Researcher: The target is a bacterial transcriptional regulator, or possibly one domain of it.

Target sequence: MKSQIDALRQLTHELLYLGMDGEPIYADRLYLLNSEVYSQAEALHGEKTGNDDEEAALCVTLLKAYSATIYNHGDKEEKVQEILDRSGKVLGKISDSLLKCQLLVACYGETFDEELAQEAHQIMNGWGDSLTTEQQNISDELQNVENDSYLHANTEL

Starting minibinder sequence: MRLEEAVAELINEISDENDPRFIEIVFEPYEDFSRAEKRSIVRHVARWLRRAGIDAPLRLLRALR

In silico complex, binder last:
């Protein structure tokens, strides 16, 4: 399962950052990336994991993959809710860590439950002044999600 | 037209603009999309612009209501 999670993470990142190098976004490339991200997320959705860390990693990966797709499938909201439910269970089983922080932020981006953001900040406060690259990335991501409230309100209306 | 085509066209148009204050995205060419589809397009365009460090004009978000 780790190789499938890694592959989907790579593909999701490629989808999100398409065109960031200054090249035009080509619609056929965006279509293929979006379709493949969704397809790989569907293949992993509902898979059983062997431990809590794997469960958390899968949930982060699936939440981010579904969020990145631009498909408007009628069952996407239900599938995201199922992953949020799995996430809620595993969050109670794992210790404070980068992985737990990543899952909290991914869930916050779907629910805007402020307690999730507060818990993520508490974990980040324990990291001190000199952040690793991954710690900086998730800190930046939380800031982006917190700034997303205007967009969330408009998409809900 | 596909949602991906609309997203690509909008991002490419905005990325070519020199002054964000002149960016007005008119959804008339995309008016056949449902409200939910338009919201999905806006969400992805706005997220892309934020990741790119480009100020998304408020008019873009309002035009997609």
């Amino acid at each position: 399962m780790k190789s499938q999670i890694d592959a989907l993470r790579q593909l999701t990142h490629e989808l999100l950052y398409l065109g960031m190098d200054g090249e035009p976004i080509y619609a056929d490339r965006l279509y293929l990336l979006n379709s493949e991200v969704y397809s790989q997320a569907e293949a992993l959705h509902g898979e059983k994991t062997g431990n809590d860390d794997e469960e958390a990693a899968l949930c982060v990966t699936l939440l981010k993959a579904y969020s990145a797709t631009i498909y408007n499938h009628g069952d996407k909201e239900e599938k995201v809710q199922e992953i949020l439910d799995r996430s809620g269970k595993v969050l109670g089983k794992i210790s404070d860590s980068l992985l737990k922080c990543q899952l909290l932020v991914a869930c916050y981006g779907e629910t805007f439950d402020e307690e999730l953001a507060q818990e993520a900040h508490q974990i980040m406060n324990g990291w001190g002044d000199s952040l690793t690259t991954e710690q900086q990335n998730i800190s930046d991501e939380l800031q982006n999600v917190e700034n997303d409230s205007y967009l969330h309100a408009n998409t809900e209306l | 037209m596909r949602l991906e085509e609309a997203v690509a066209e909008l991002i490419n148009e905005i990325s070519d603009e020199n002054d964000p204050r002149f960016i007005e995205i008119v959804f008339e060419p995309y008016e056949d999309f449902s409200r939910a589809e338009k919201r999905s397009i806006v969400r992805h365009v706005a997220r892309w612009l934020r990741r790119a460090g480009i100020d998304a004009p408020l008019r873009l978000l309002r035009a997609l209501r």

Modeller: All structures and binding outcomes here are computer predictions, not measurements.

Researcher: What does R50->I/R51->K do to the binder?

Modeller: It is predicted to bind far more weakly. In the starting design, our template, both arginines sit on helix 2. R50 forms a salt bridge with target D148, and R51 hydrogen-bonds to the backbone of target L16. Isoleucine cannot pair with a charge and lysine has less reach, but with no reliable pose for the mutant, either could be responsible.

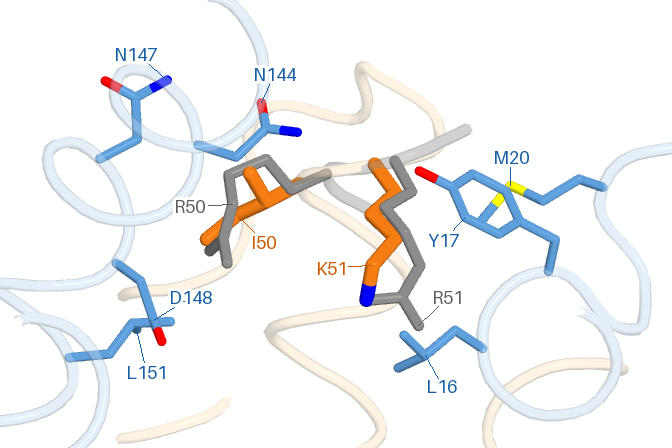
R50->I/R51->K near target L16, Y17 and D148, with old side chains gray, new ones orange and target residues blue. Dashes in these pictures mark polar contacts in a single prediction; a bond that most other predictions lack is treated as absent in the text.

Researcher: And E4->R/A52->L/L61->K?

Modeller: That is strongly deleterious in the prediction, and its placement is uncertain. E4, on helix 1, lies against target L30, Y31 and I70 and hydrogen-bonds to N34. A52 rests on target M20, while L61 only grazes the target. Charge reversal at 4 or extra bulk at 52 might disrupt the fit.

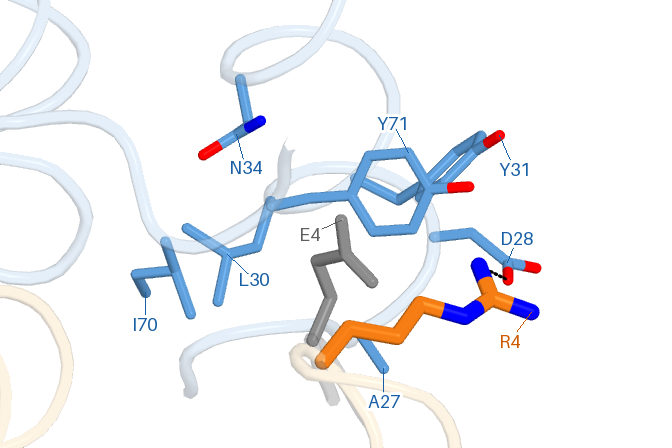
E4->R beside target L30, Y31, N34 and I70.

Researcher: What about E4->R/R39->M/R51->Q?

Modeller: Another large predicted loss, without a dependable pose. It changes R39, which touches target L157, along with the hydrogen-bonding residues at 4 and 51. Each of those two positions has now featured in two losses, though never alone.

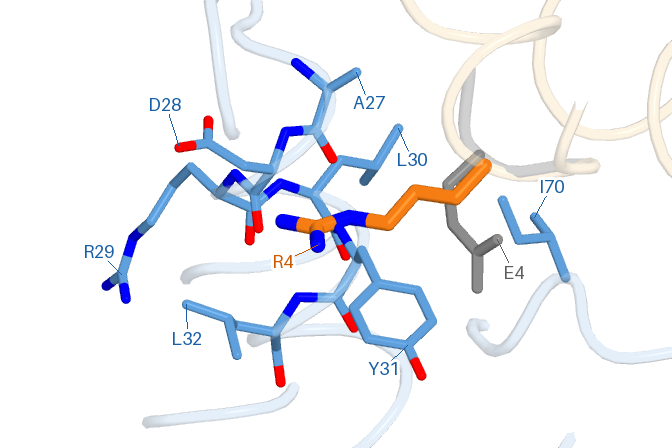
E4->R near target L30, Y31 and I70, with the mutant overlaid on the template's pose.

Researcher: How does I11->L/N12->D/L61->I fare?

Modeller: It comes out far behind in the prediction, with no trustworthy structure. On helix 1, I11 and N12 both contact target I25, and N12 hydrogen-bonds to its backbone. Aspartate lacks asparagine's hydrogen-bond donor and leucine branches differently from isoleucine, so even these similar residues may fit poorly.

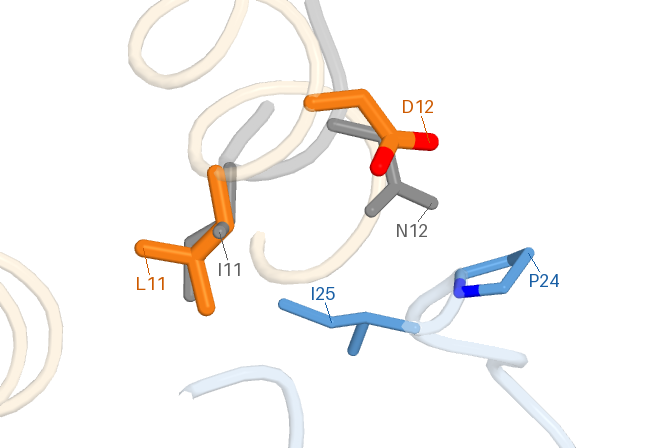
I11->L/N12->D beside target P24 and I25.

Researcher: What happens with R39->K/H44->F?

Modeller: This is a better predicted binder and becomes the template. H44, on helix 2, hydrogen-bonds to the backbone of target S67, A68 and T69. F44 gives up those bonds and packs against target L15 and I70, while K39 loses the contact with target L157. A nonpolar ring probably suits this hydrophobic patch, although the two mutations are not separated.

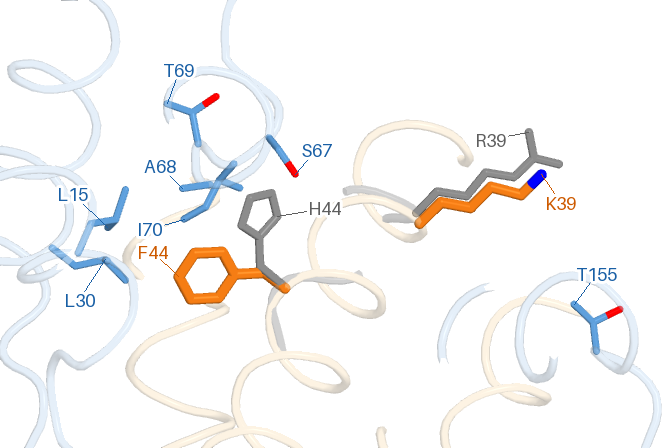
R39->K/H44->F with target L15, S67, A68, T69 and I70.

Researcher: And N12->F/R43->Q on that template?

Modeller: The mutant is predicted to bind more weakly. F12 holds none of N12's contacts with target P24 and I25. On helix 2, Q43 drops R43's hydrogen bond to target S67 and only brushes L151 and T155. Binder R2, E4 and A8 also lose contacts, suggesting that helix 1 is less securely seated.

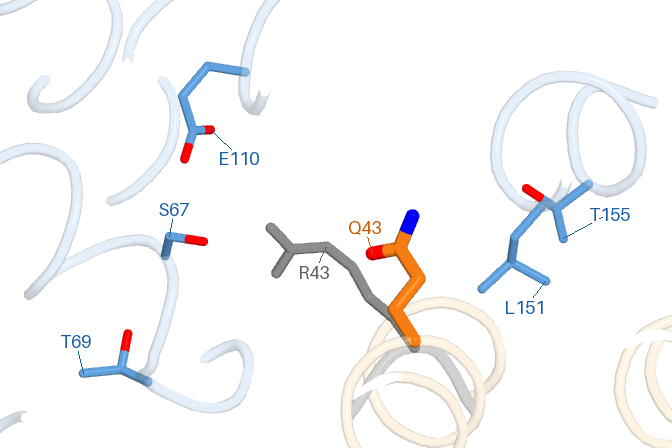
R43->Q near target S67, E110, L151 and T155.

Researcher: What comes of R2->V/S40->Y/W48->V/L58->M?

Modeller: A large predicted loss, and the binder shifts position. V2 loses R2's salt bridge to target D28. On helix 2, W48 hydrogen-bonds to the backbone of target L18 and covers G19 and M20, whereas V48 touches just I25. Y40 finds target S67, I70 and K76, and M58 skims Y150. These new contacts apparently cannot make up for the lost ones.

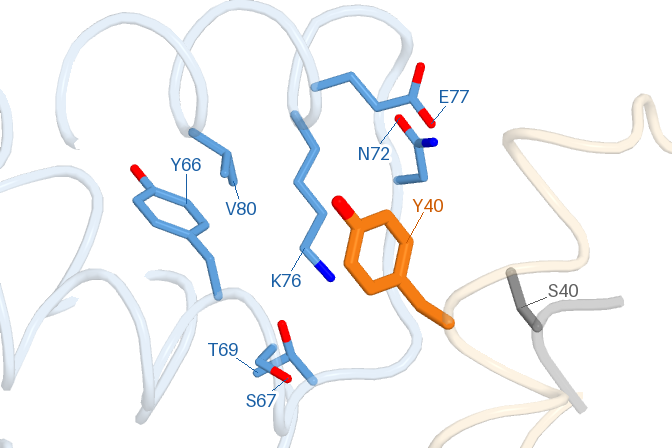
S40->Y among target S67, T69, K76 and E77.

Researcher: How about R47->E/R51->S/R62->H?

Modeller: It is a far poorer predicted binder, with no reliable pose. R47, on helix 2, bonds to target S67 and pairs with D148, which a glutamate would be expected to repel. Serine is probably too short for R51's contacts, and R62's packing against target L157 is also at risk.

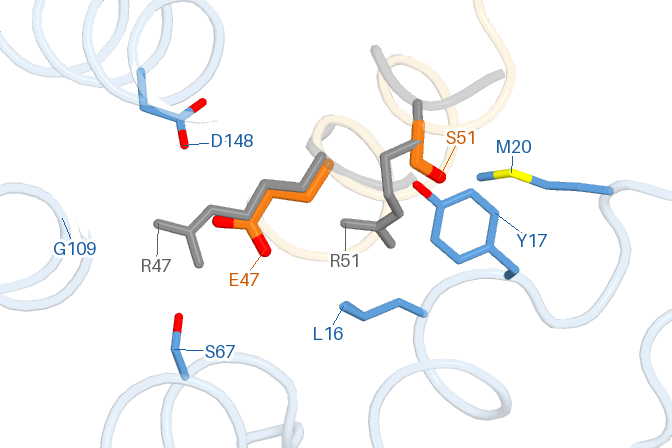
R47->E/R51->S near target L16, S67 and D148, with the mutant overlaid on the template's pose.

Researcher: And R51->K/L61->V?

Modeller: That is predicted to be deleterious. K51 still lies along target L16, Y17 and M20, but the hydrogen bond to the L16 backbone is gone. L61 hardly touches the target to begin with. This suggests that position 51 needs arginine's hydrogen-bonding tip as well as its charge, though an effect of V61 is possible.

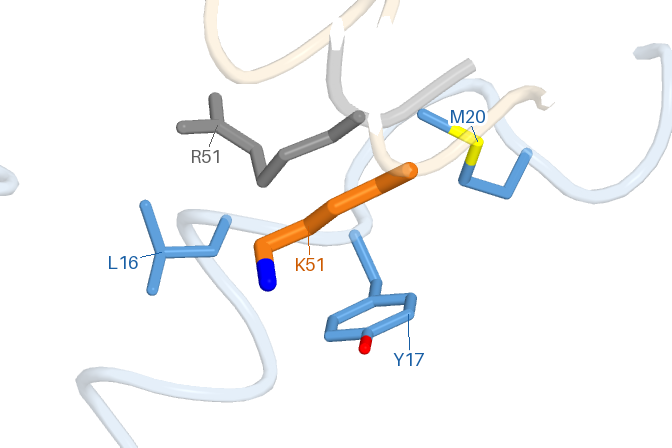
R51->K against target L16, Y17 and M20.

Researcher: What does A8->L/L61->S give?

Modeller: It falls far behind in the prediction and has no well-defined placement. A8 sits on helix 1 against target I25 and A27, where leucine may be too bulky. Serine at 61 could also unsettle the binder's own fold.

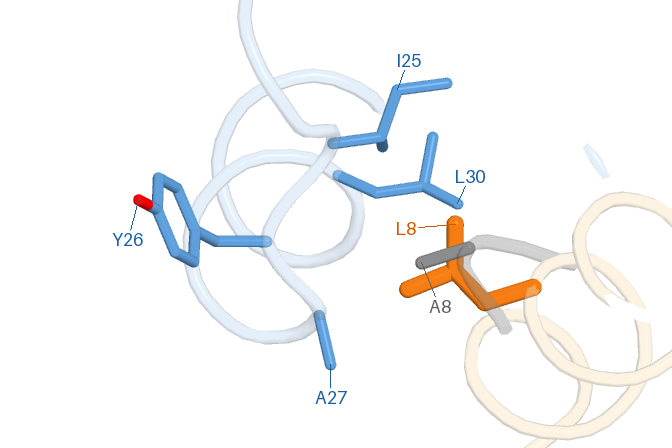
A8->L beside target I25, A27 and L30.

Researcher: What about E5->D/A46->V/L64->N?

Modeller: A predicted gain, so all three carry forward. On helix 2, V46 reaches target L151, whereas alanine makes no lasting contact. D5 has less contact with target A27 than E5 does, and position 64 stays off the target. The added hydrophobic packing is a plausible cause, but it is not tested alone.

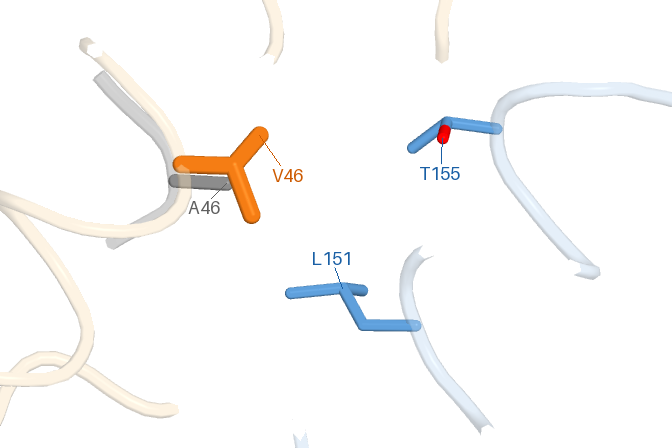
A46->V near target L151 and T155.

Researcher: How does R43->M/F44->L/R51->N do?

Modeller: Predicted binding is much weaker, and the pose is unresolved. Methionine cannot reproduce R43's hydrogen bonds to target S67. Leucine offers target L15 and I70 less surface than F44, and asparagine lacks R51's reach toward target L16. Any of these could contribute.

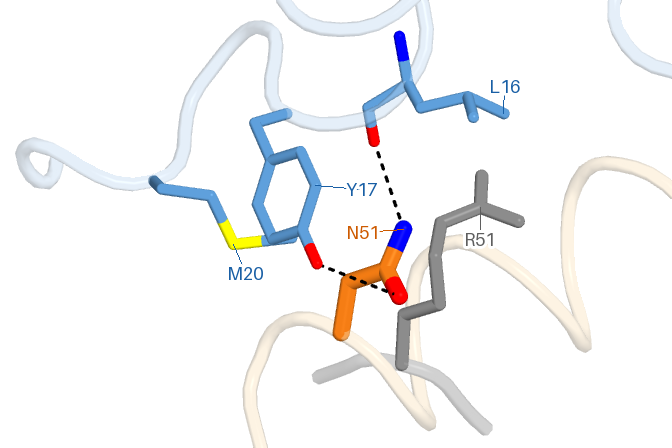
R51->N near target L16, Y17 and M20.

Researcher: And L3->P/L58->I?

Modeller: This comes out ahead in the prediction and is the new template. I58, on a strand, packs against target L151 and makes a backbone hydrogen bond to Y150, where L58 has no stable contact. Its branched side chain may favor the extended backbone. P3, at the start of helix 1, gives up most of L3's contact with target I70 and Y71. Binder R43 also gains a salt bridge to target E110, so the benefit may be spread out.

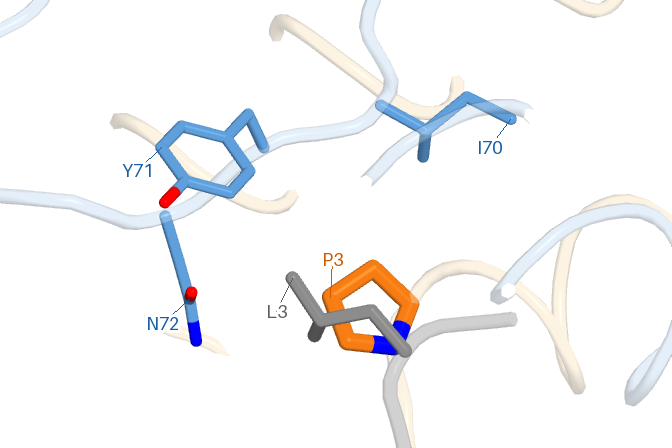
L3->P beside target I70, Y71 and N72.

Researcher: What is the result of A8->V/F44->Y/I58->T?

Modeller: It is a poorer predicted binder, despite extra hydrogen bonds from Y44 to the backbone of target L15 and from T58 to target Y150. V8 keeps its packing on target I25 and A27, but binder N12 loses P24 and I25. Valine may nudge helix 1 outward, and burying new hydroxyl groups may cost more than their bonds return.

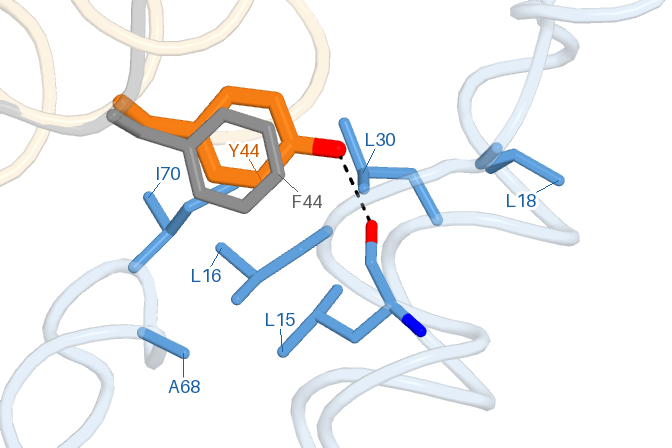
F44->Y among target L15, L16, L30 and I70.

Researcher: And I11->Y/A52->S?

Modeller: The prediction puts it far behind. Y11 still contacts target I25, but S52 scarcely meets target M20, and binder W48 loses its packing on G19 and M20. A bulkier residue at 11 or a polar one at 52 may disturb the hydrophobic cluster around the tryptophan.

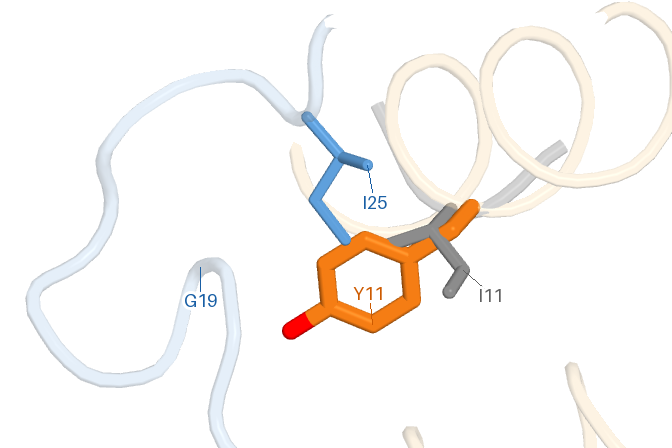
I11->Y near target G19 and I25.

Researcher: What about R2->H/A8->K/K38->L?

Modeller: A predicted loss. H2 keeps target Y31 but loses the salt bridge to D28, and L38, on helix 2, loses K38's contacts with target L157. K8 still touches target I25 and A27, yet binder N12's packing disappears, as it does with V8. That fits limited room at 8, though each larger residue comes with other mutations.

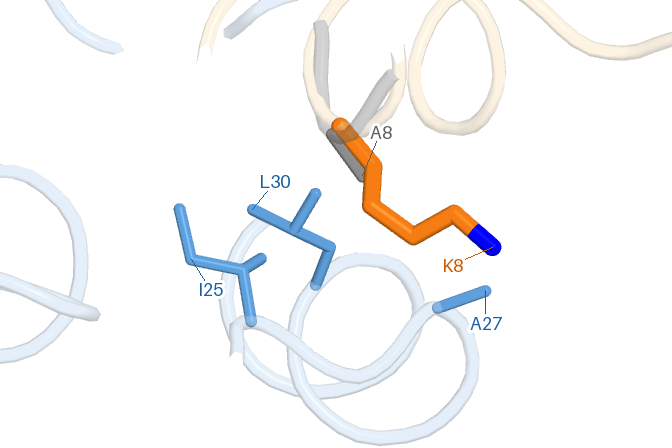
A8->K beside target I25, A27 and L30.

Researcher: How does E4->Q/D16->R/D32->M/A36->K turn out?

Modeller: It is predicted to bind more tightly, and all four are kept. On helix 2, A36 barely reaches target E77, while K36 forms a salt bridge with it and packs against Y71. Q4 retains the packing on target L30, Y31 and I70 and switches its hydrogen bond from N34 to N72. R16 and M32 make no lasting target contact. All four make the binder less negative, which may suit this acidic target, but their shares are unknown.

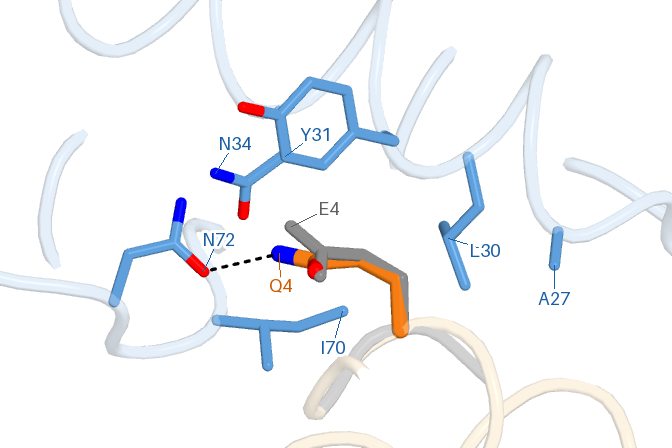
E4->Q with target L30, Y31, N34, I70 and N72.

Researcher: Which design is best overall?

Modeller: That last mutant, a far better predicted binder than the start, with a confidently modelled interface. It carries L3->P/E4->Q/E5->D/D16->R/D32->M/A36->K/R39->K/H44->F/A46->V/L58->I/L64->N.

Final sequence: MRPQDAVAELINEISRENDPRFIEIVFEPYEMFSRKEKKSIVRFVVRWLRRAGIDAPIRLLRANR

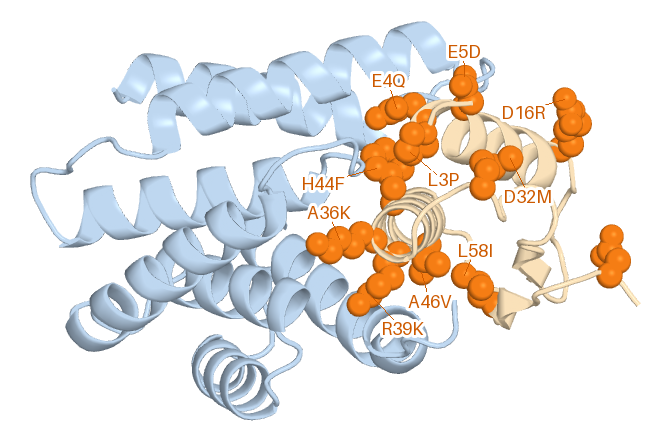
The final complex, with the target pale blue, the binder pale orange and side chains that differ from the start as orange spheres.

Researcher: So what does this target want from a binder?

Modeller: The predictions favor hydrophobic packing along helix 2, flanked by positive charges. Binder F44 fills the patch around target L15, L30 and I70, W48 and a small A52 cover target M20, and V46 and I58 meet target L151. Binder R2, K36, R43 and R50 pair with target D28, E77, E110 and D148, respectively. R47 hydrogen-bonds to target S67 and G109, and R51 to the L16 backbone.

On helix 1, they favor a neutral, polar Q4 near target N72, a small A8 and aliphatic I11 against target I25, and N12 bonding to that residue's backbone.

Most mutations come in groups, so the cautions are inferences. The predictions argue against replacing R51, even with lysine, enlarging position 8, shrinking W48, or placing arginine at 4 or an acid at 47. They also disfavor adding hydroxyl groups to the hydrophobic contacts at 11, 44, 52 and 58, even where a new hydrogen bond appears.